# Nanobody mutations against an anti-sigma factor antagonist

The nanobody covers a mostly helical surface on an anti-sigma factor antagonist from Catellatospora, where hydrophobic side chains mingle with polar and charged ones. Every structure and binding outcome here is computed, and none is measured.

Target sequence: MAVASVDVHGDDPREAVVAVSGEIDLAVREDLLNTLHHAIHATAATAVVVDLSRVTFMDSTGLHVLLTSHKSALGSGVGFSVVGATGLVHRLLAVTGMLGLLTGETDTGEHADADLSPTADRPSTAARRRSDPPAGDV

Starting nanobody: EVQLVESGGGLVQAGGSLRLSCAASGFTVGDDFMGWYRQAPGKQRVVVASILTRGGPGYPDSVKGRFTISRDNAKNTVYLQMNSLKPEDTAVYYCAKIDQHTYEMDHWGQGTQVTVSS

Numbering runs sequentially along each chain and follows no antibody scheme. Each step mutates the baseline, the best design so far, which at first is the starting nanobody.

## Step 1: I98Y

Problem: The binder's I98, in CDR3, only grazes target V95. Can the I98Y variant out-bind the baseline in the prediction?

Solution: No, it falls far short and is set aside. The model cannot place it reliably, so its contacts are unknown; tyrosine may be too bulky here.

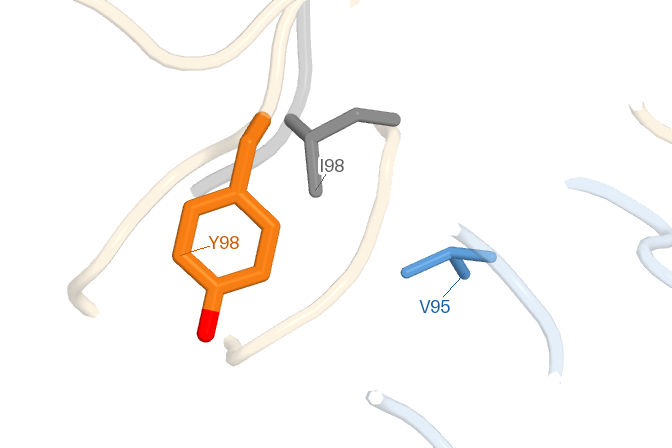
I98Y beside target V95, with the old side chain gray, the new one orange and the target blue. The close-ups each come from a single predicted structure, whose polar contacts are dashed; a bond that most other predictions lack is treated as absent in the text.

## Step 2: M105P

Problem: CDR3 residue M105 rests against target L116 and P118. Does M105P improve complementarity at the interface?

Solution: No, predicted binding worsens, and methionine stays. No dependable complex emerges. Proline may give up methionine's reach or constrain the loop awkwardly in this design.

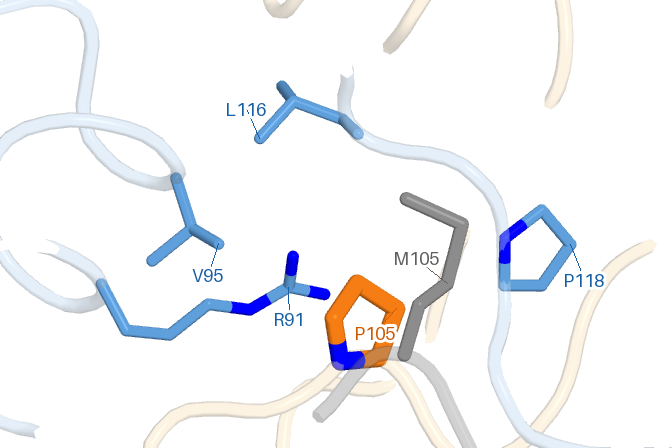
M105P with target R91, V95, L116 and P118.

## Step 3: F33H

Problem: In CDR1, F33 lies against target S60. Classify the predicted effect of F33H on affinity: enhancing, neutral or detrimental?

Solution: Strongly detrimental, so the baseline stands. The variant's placement is uncertain, but the smaller, more polar histidine plausibly packs less well.

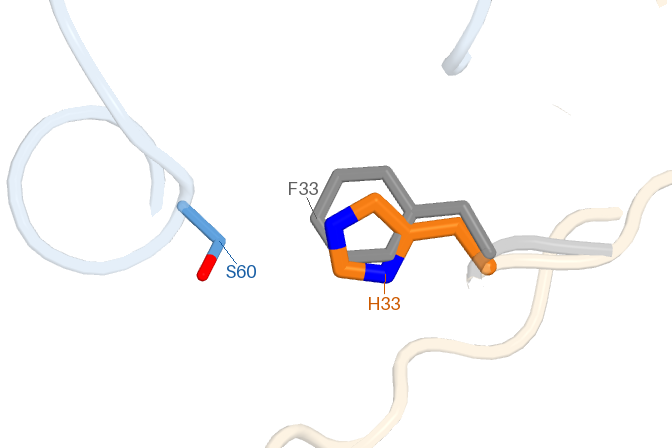
F33H beside target S60.

## Step 4: G58S/Y103L

Problem: CDR2 residue G58 brushes target T96 and M98. CDR3 residue Y103 nestles among target F57, L88, R91 and L92, hydrogen-bonding to the backbone of target M58 and, through its own backbone, to R91. Is the modelled effect of G58S/Y103L on affinity positive, negative or null?

Solution: Negative, and neither mutation is kept. With two changes and no trustworthy structure, we cannot divide the blame.

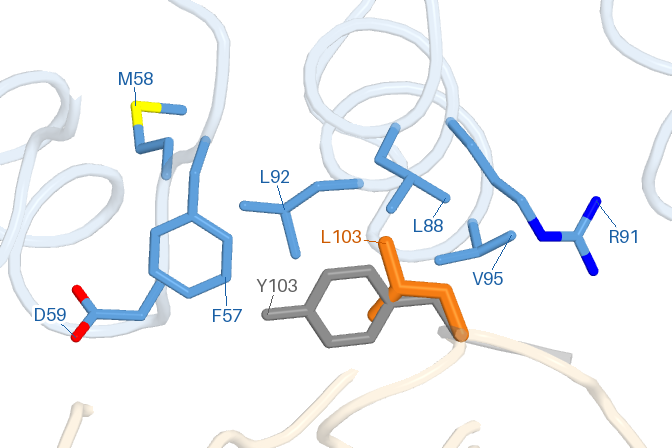
Y103L with target residues including M58, L88, R91 and L92.

## Step 5: S50L

Problem: S50, in CDR2, touches target T96 and hydrogen-bonds to its backbone. Is S50L expected to enhance or reduce affinity?

Solution: It is expected to reduce it sharply, so serine stays. The binding geometry is unresolved, but leucine lacks a hydroxyl and probably crowds this close approach.

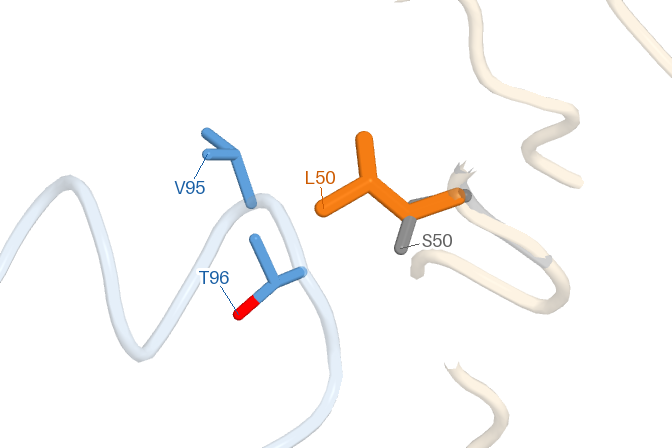
S50L beside target V95 and T96.

## Step 6: S50T/Y103I

Problem: Binder S50 and Y103 bond to the target backbone at T96 and M58, respectively. What verdict describes the predicted binding consequence of S50T/Y103I?

Solution: Decline. It is steep, with no reliable complex, and the pair is dropped. Both replacements branch next to the backbone, which may hinder the fit, though neither is isolated here.

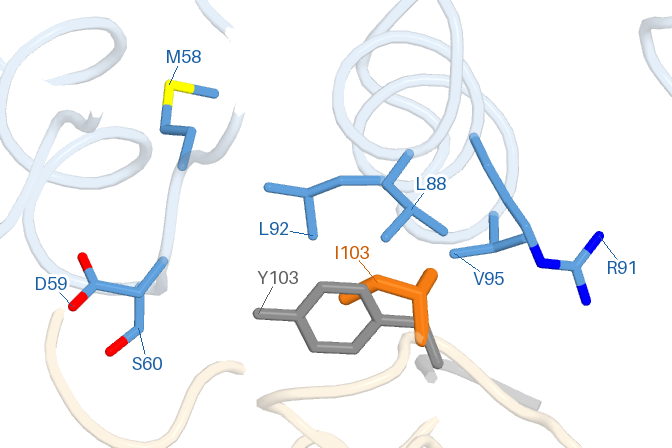
Y103I with target residues including M58, R91, L92 and V95.

## Step 7: Y103D

Problem: Binder Y103 touches the target's positively charged R91 as well as F57, L88 and L92. Can Y103D out-bind the baseline in the model?

Solution: No, it trails badly, and tyrosine stays. No convincing arrangement is found. Putting a carboxylate among hydrophobic groups likely costs more than any attraction to arginine repays.

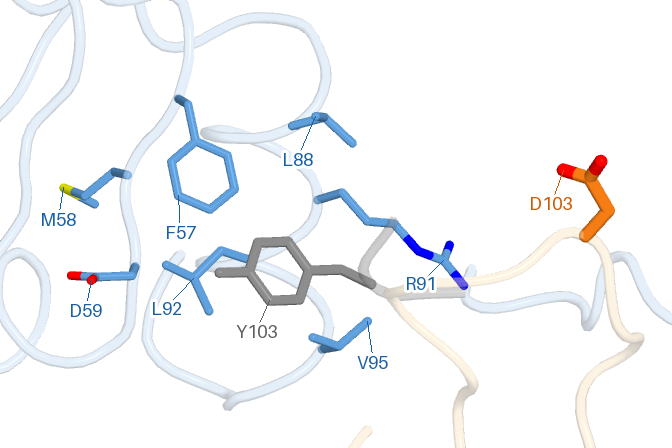
Y103D with target residues including F57, L88, R91 and L92.

## Step 8: Y103K

Problem: Does Y103K, replacing the binder's ring against target F57, L88, R91 and L92 with lysine, improve complementarity?

Solution: No, predicted binding worsens greatly, and the baseline holds. The contacts are again uncertain, but poor results with both charges suggest that this patch prefers a nonpolar partner.

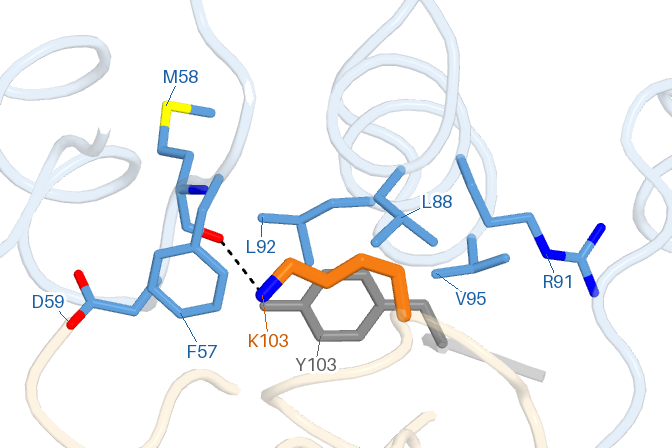
Y103K with target residues including F57, L88, R91 and L92.

## Step 9: Y103F

Problem: Y103F removes the hydroxyl that the binder offers to the backbone of target M58. Is its computed effect on affinity enhancing, neutral or detrimental?

Solution: Roughly neutral, so the baseline keeps tyrosine. Phenylalanine still meets target F57, L88, R91 and L92 and retains the backbone bond to R91. The M58 bond disappears, as does binder W108's contact with target P123. The ring appears to matter more than its hydroxyl.

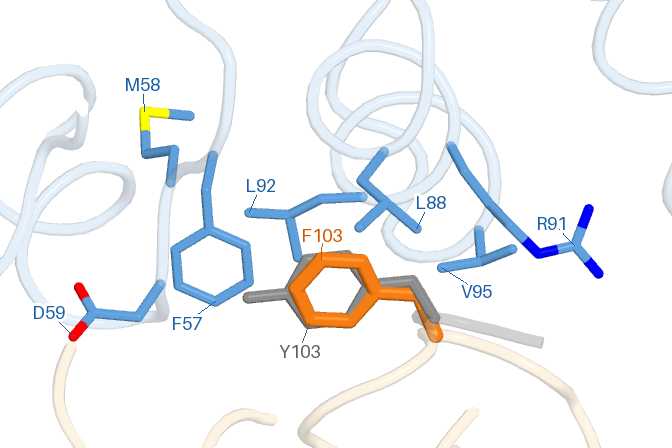
Y103F with target residues including F57, M58, L88, R91 and L92.

## Step 10: G58L

Problem: Binder G58, lacking a side chain, scarcely reaches target T96 and M98. Is the predicted effect of G58L on affinity positive, negative or null?

Solution: Positive, and G58L joins the baseline. Leucine settles against target L67, T96 and M98, probably burying hydrophobic surface that glycine leaves open. The binder shifts: its L52 gains target S60, while its V47 and W108 lose target L116 and R122, respectively.

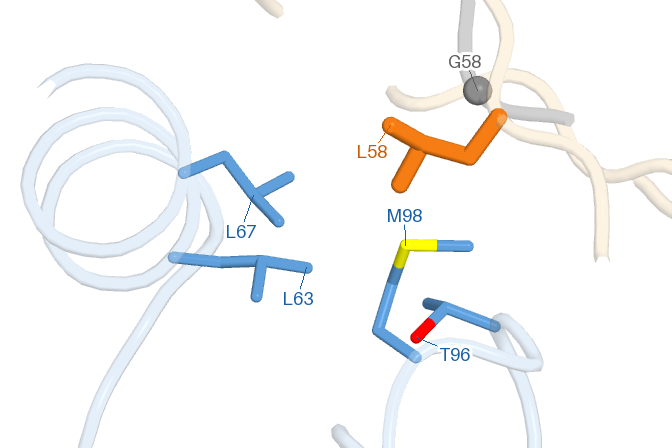
G58L with target L63, L67, T96 and M98.

## Step 11: L58K/Y103L

Problem: Binder L58 covers target L67, T96 and M98, while binder Y103 holds its patch around target L88. Is L58K/Y103L expected to enhance or reduce affinity?

Solution: A large reduction is expected, and both are discarded. In the shifted complex, lysine keeps target L67 and M98 but loses T96, as does binder V47. Leucine loses target F57 and the M58 bond. Charge on a hydrophobic patch and the missing ring may both contribute.

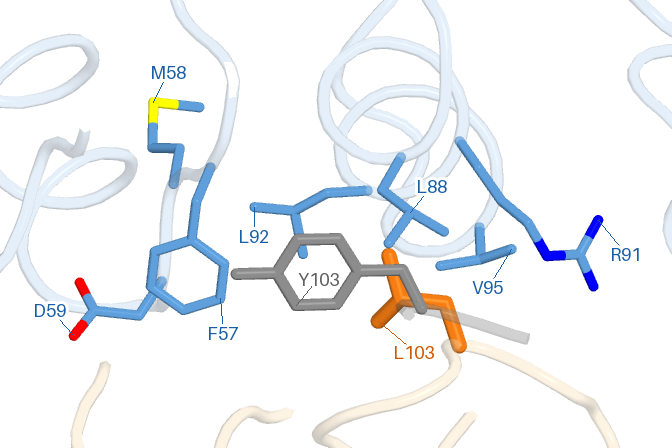
Y103L with target residues including F57, M58, L88 and R91.

## Step 12: Y103I

Problem: Binder Y103 spans target F57, L88, R91 and L92 and bonds to M58. What is the modelled binding consequence of Y103I alone?

Solution: Decline. Tyrosine stays. As the binder moves, isoleucine touches target R91, L92 and V95 and keeps the backbone bond to R91, but misses F57, M58 and L88. It seems unable to match an aromatic ring's reach.

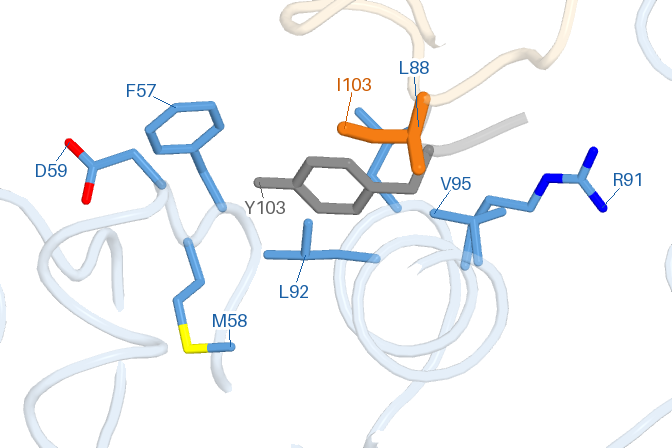
Y103I with target residues including F57, L88, R91, L92 and V95.

## Step 13: R54D

Problem: R54, in CDR2, skims target S60 and T61. Can R54D out-bind the baseline in the prediction?

Solution: Yes, it can, and it becomes the baseline. Aspartate hydrogen-bonds to target H64. That bond may outweigh the contacts lost as the binder repositions: its F33, V47 and L52 leave target L92, T96 and S60, respectively.

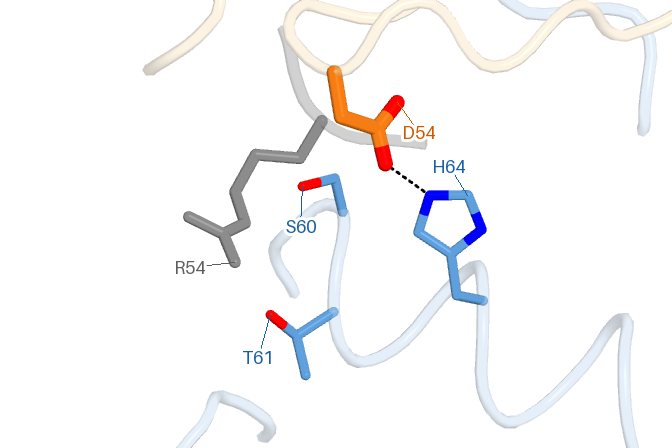
R54D with target S60, T61 and H64.

## Step 14: D32Y

Problem: D32, in CDR1, has no consistent partner on the target. Does D32Y improve complementarity?

Solution: No, predicted binding is about unchanged, and the mutation is not kept. The binder shifts and its F33 gains target S60, but tyrosine finds no lasting contact either, which probably explains the tie.

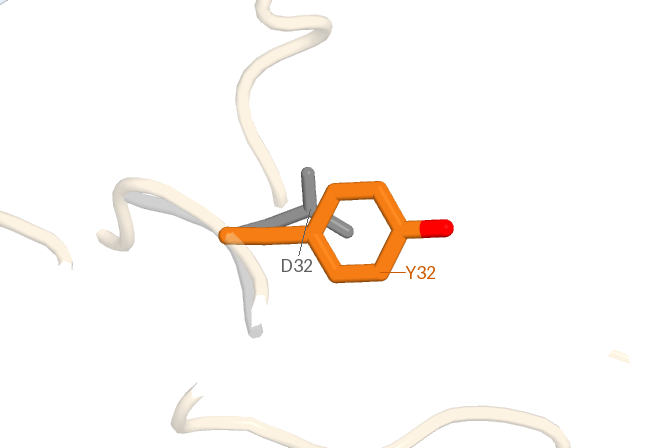
D32Y, with no target residue near enough to draw.

## Step 15: G56L/M105P

Problem: G56, in CDR2, makes no stable target contact, and binder M105 now lies against target V95. Classify the predicted effect of G56L/M105P on affinity: enhancing, neutral or detrimental?

Solution: Enhancing, and both enter the baseline. In the adjusted complex, leucine meets target H64, binder L52 leaves it, and proline keeps target V95. Since M105P alone fares worse in step 2, leucine's added packing is a tempting explanation, but the baseline has changed and neither mutation is isolated here.

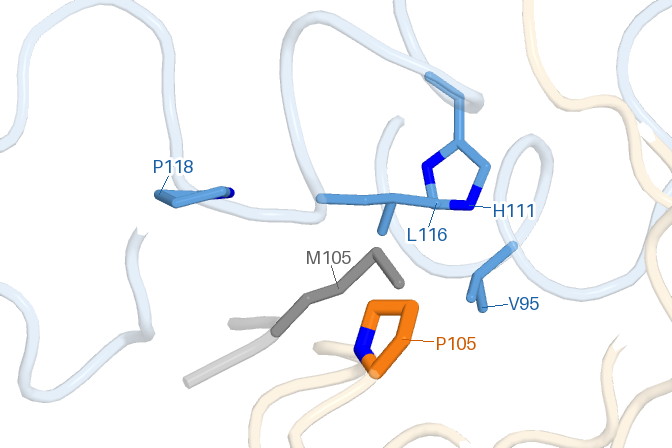
M105P with target V95, H111, L116 and P118.

## Step 16: S50G

Problem: Binder S50 still touches target T96 and bonds to its backbone. Is the computed effect of S50G on affinity positive, negative or null?

Solution: Strongly negative, so serine remains. Glycine holds no steady contact, and the binder moves, its L52 gaining target S60 and its Y37 losing target L116. Alongside S50L, this suggests a need for a small hydrogen-bonding side chain. Threonine appears only in a poorly ranked pair, so its suitability is unresolved.

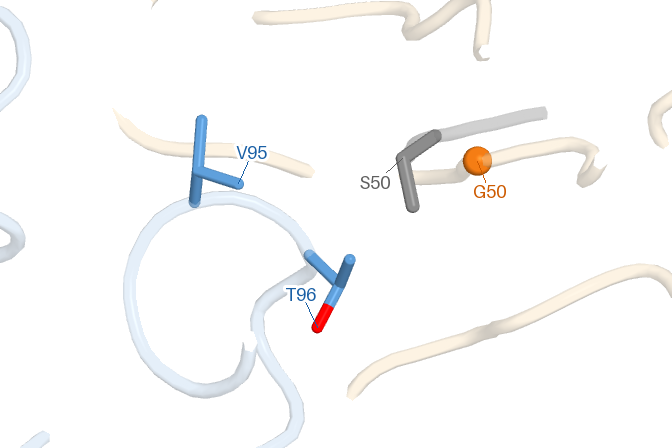
S50G beside target V95 and T96.

## Step 17: F33H

Problem: Binder F33 now leans on target L92. In this setting, is F33H expected to enhance or reduce affinity?

Solution: It is expected to reduce it, and phenylalanine stays. Histidine has no persistent target partner, and the shifted binder loses hydrogen bonds from D54 to target H64 and from its T102 backbone to target R91. Phenylalanine may help seat the neighboring loops.

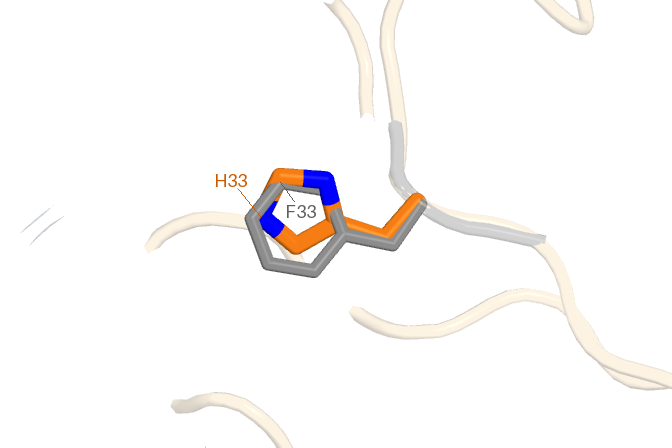
F33H, with no target residue near enough to draw.

## Step 18: D54E/L58P

Problem: Binder D54 bonds to target H64, and binder L58 covers target L67, T96 and M98. What verdict describes the predicted binding consequence of D54E/L58P?

Solution: Decline. Neither is kept. Glutamate merely brushes target S60 and T61, and proline retains only target M98. The binder shifts, its V47, S50 and L56 losing their packing against target G97, T96 and H64, respectively. The longer acid, the rigid proline or both may disturb CDR2's fit.

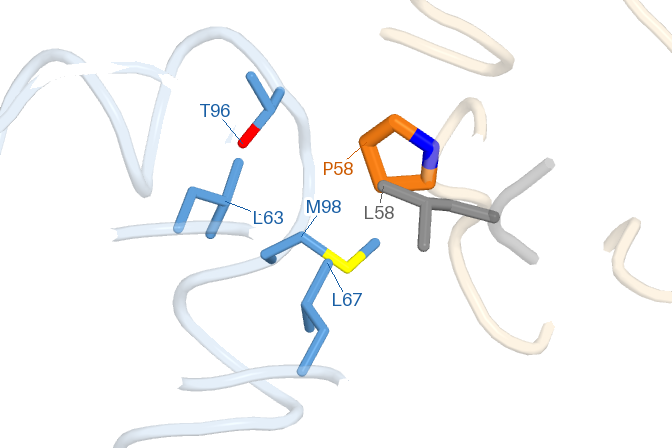
L58P with target L63, L67, T96 and M98.

## What this target wants from a binder

The best design is the step 15 variant, carrying R54D/G56L/G58L/M105P. Its predicted binding ranks far above the start's, and its interface is modelled with confidence.

Final nanobody: EVQLVESGGGLVQAGGSLRLSCAASGFTVGDDFMGWYRQAPGKQRVVVASILTDGLPLYPDSVKGRFTISRDNAKNTVYLQMNSLKPEDTAVYYCAKIDQHTYEPDHWGQGTQVTVSS

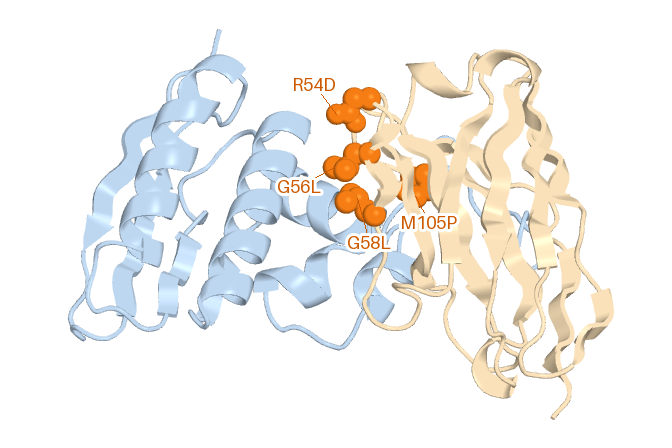
The final complex, with the target pale blue, the binder pale orange and side chains that differ from the start as orange spheres.

The predictions favor an aromatic ring at binder position 103, tyrosine or phenylalanine, against target L88, R91 and L92. In CDR2 they favor serine at 50 for the backbone of target T96, aspartate at 54 for target H64, and leucine at 58 for the patch around target L67 and M98. Binder L56 and P105 are supported as a pair, and phenylalanine is preferred to histidine at 33.

The model also shows binder Y37 bonding to the backbone of target V95 and binder E104 forming a salt bridge with target R91, though no mutation tests either.

The predictions argue against charged or aliphatic replacements at binder position 103, leucine or glycine at 50, and tyrosine at 98. Overall, they favor hydrophobic side chains sized to each patch, with short polar ones where a hydrogen-bond partner lies within reach.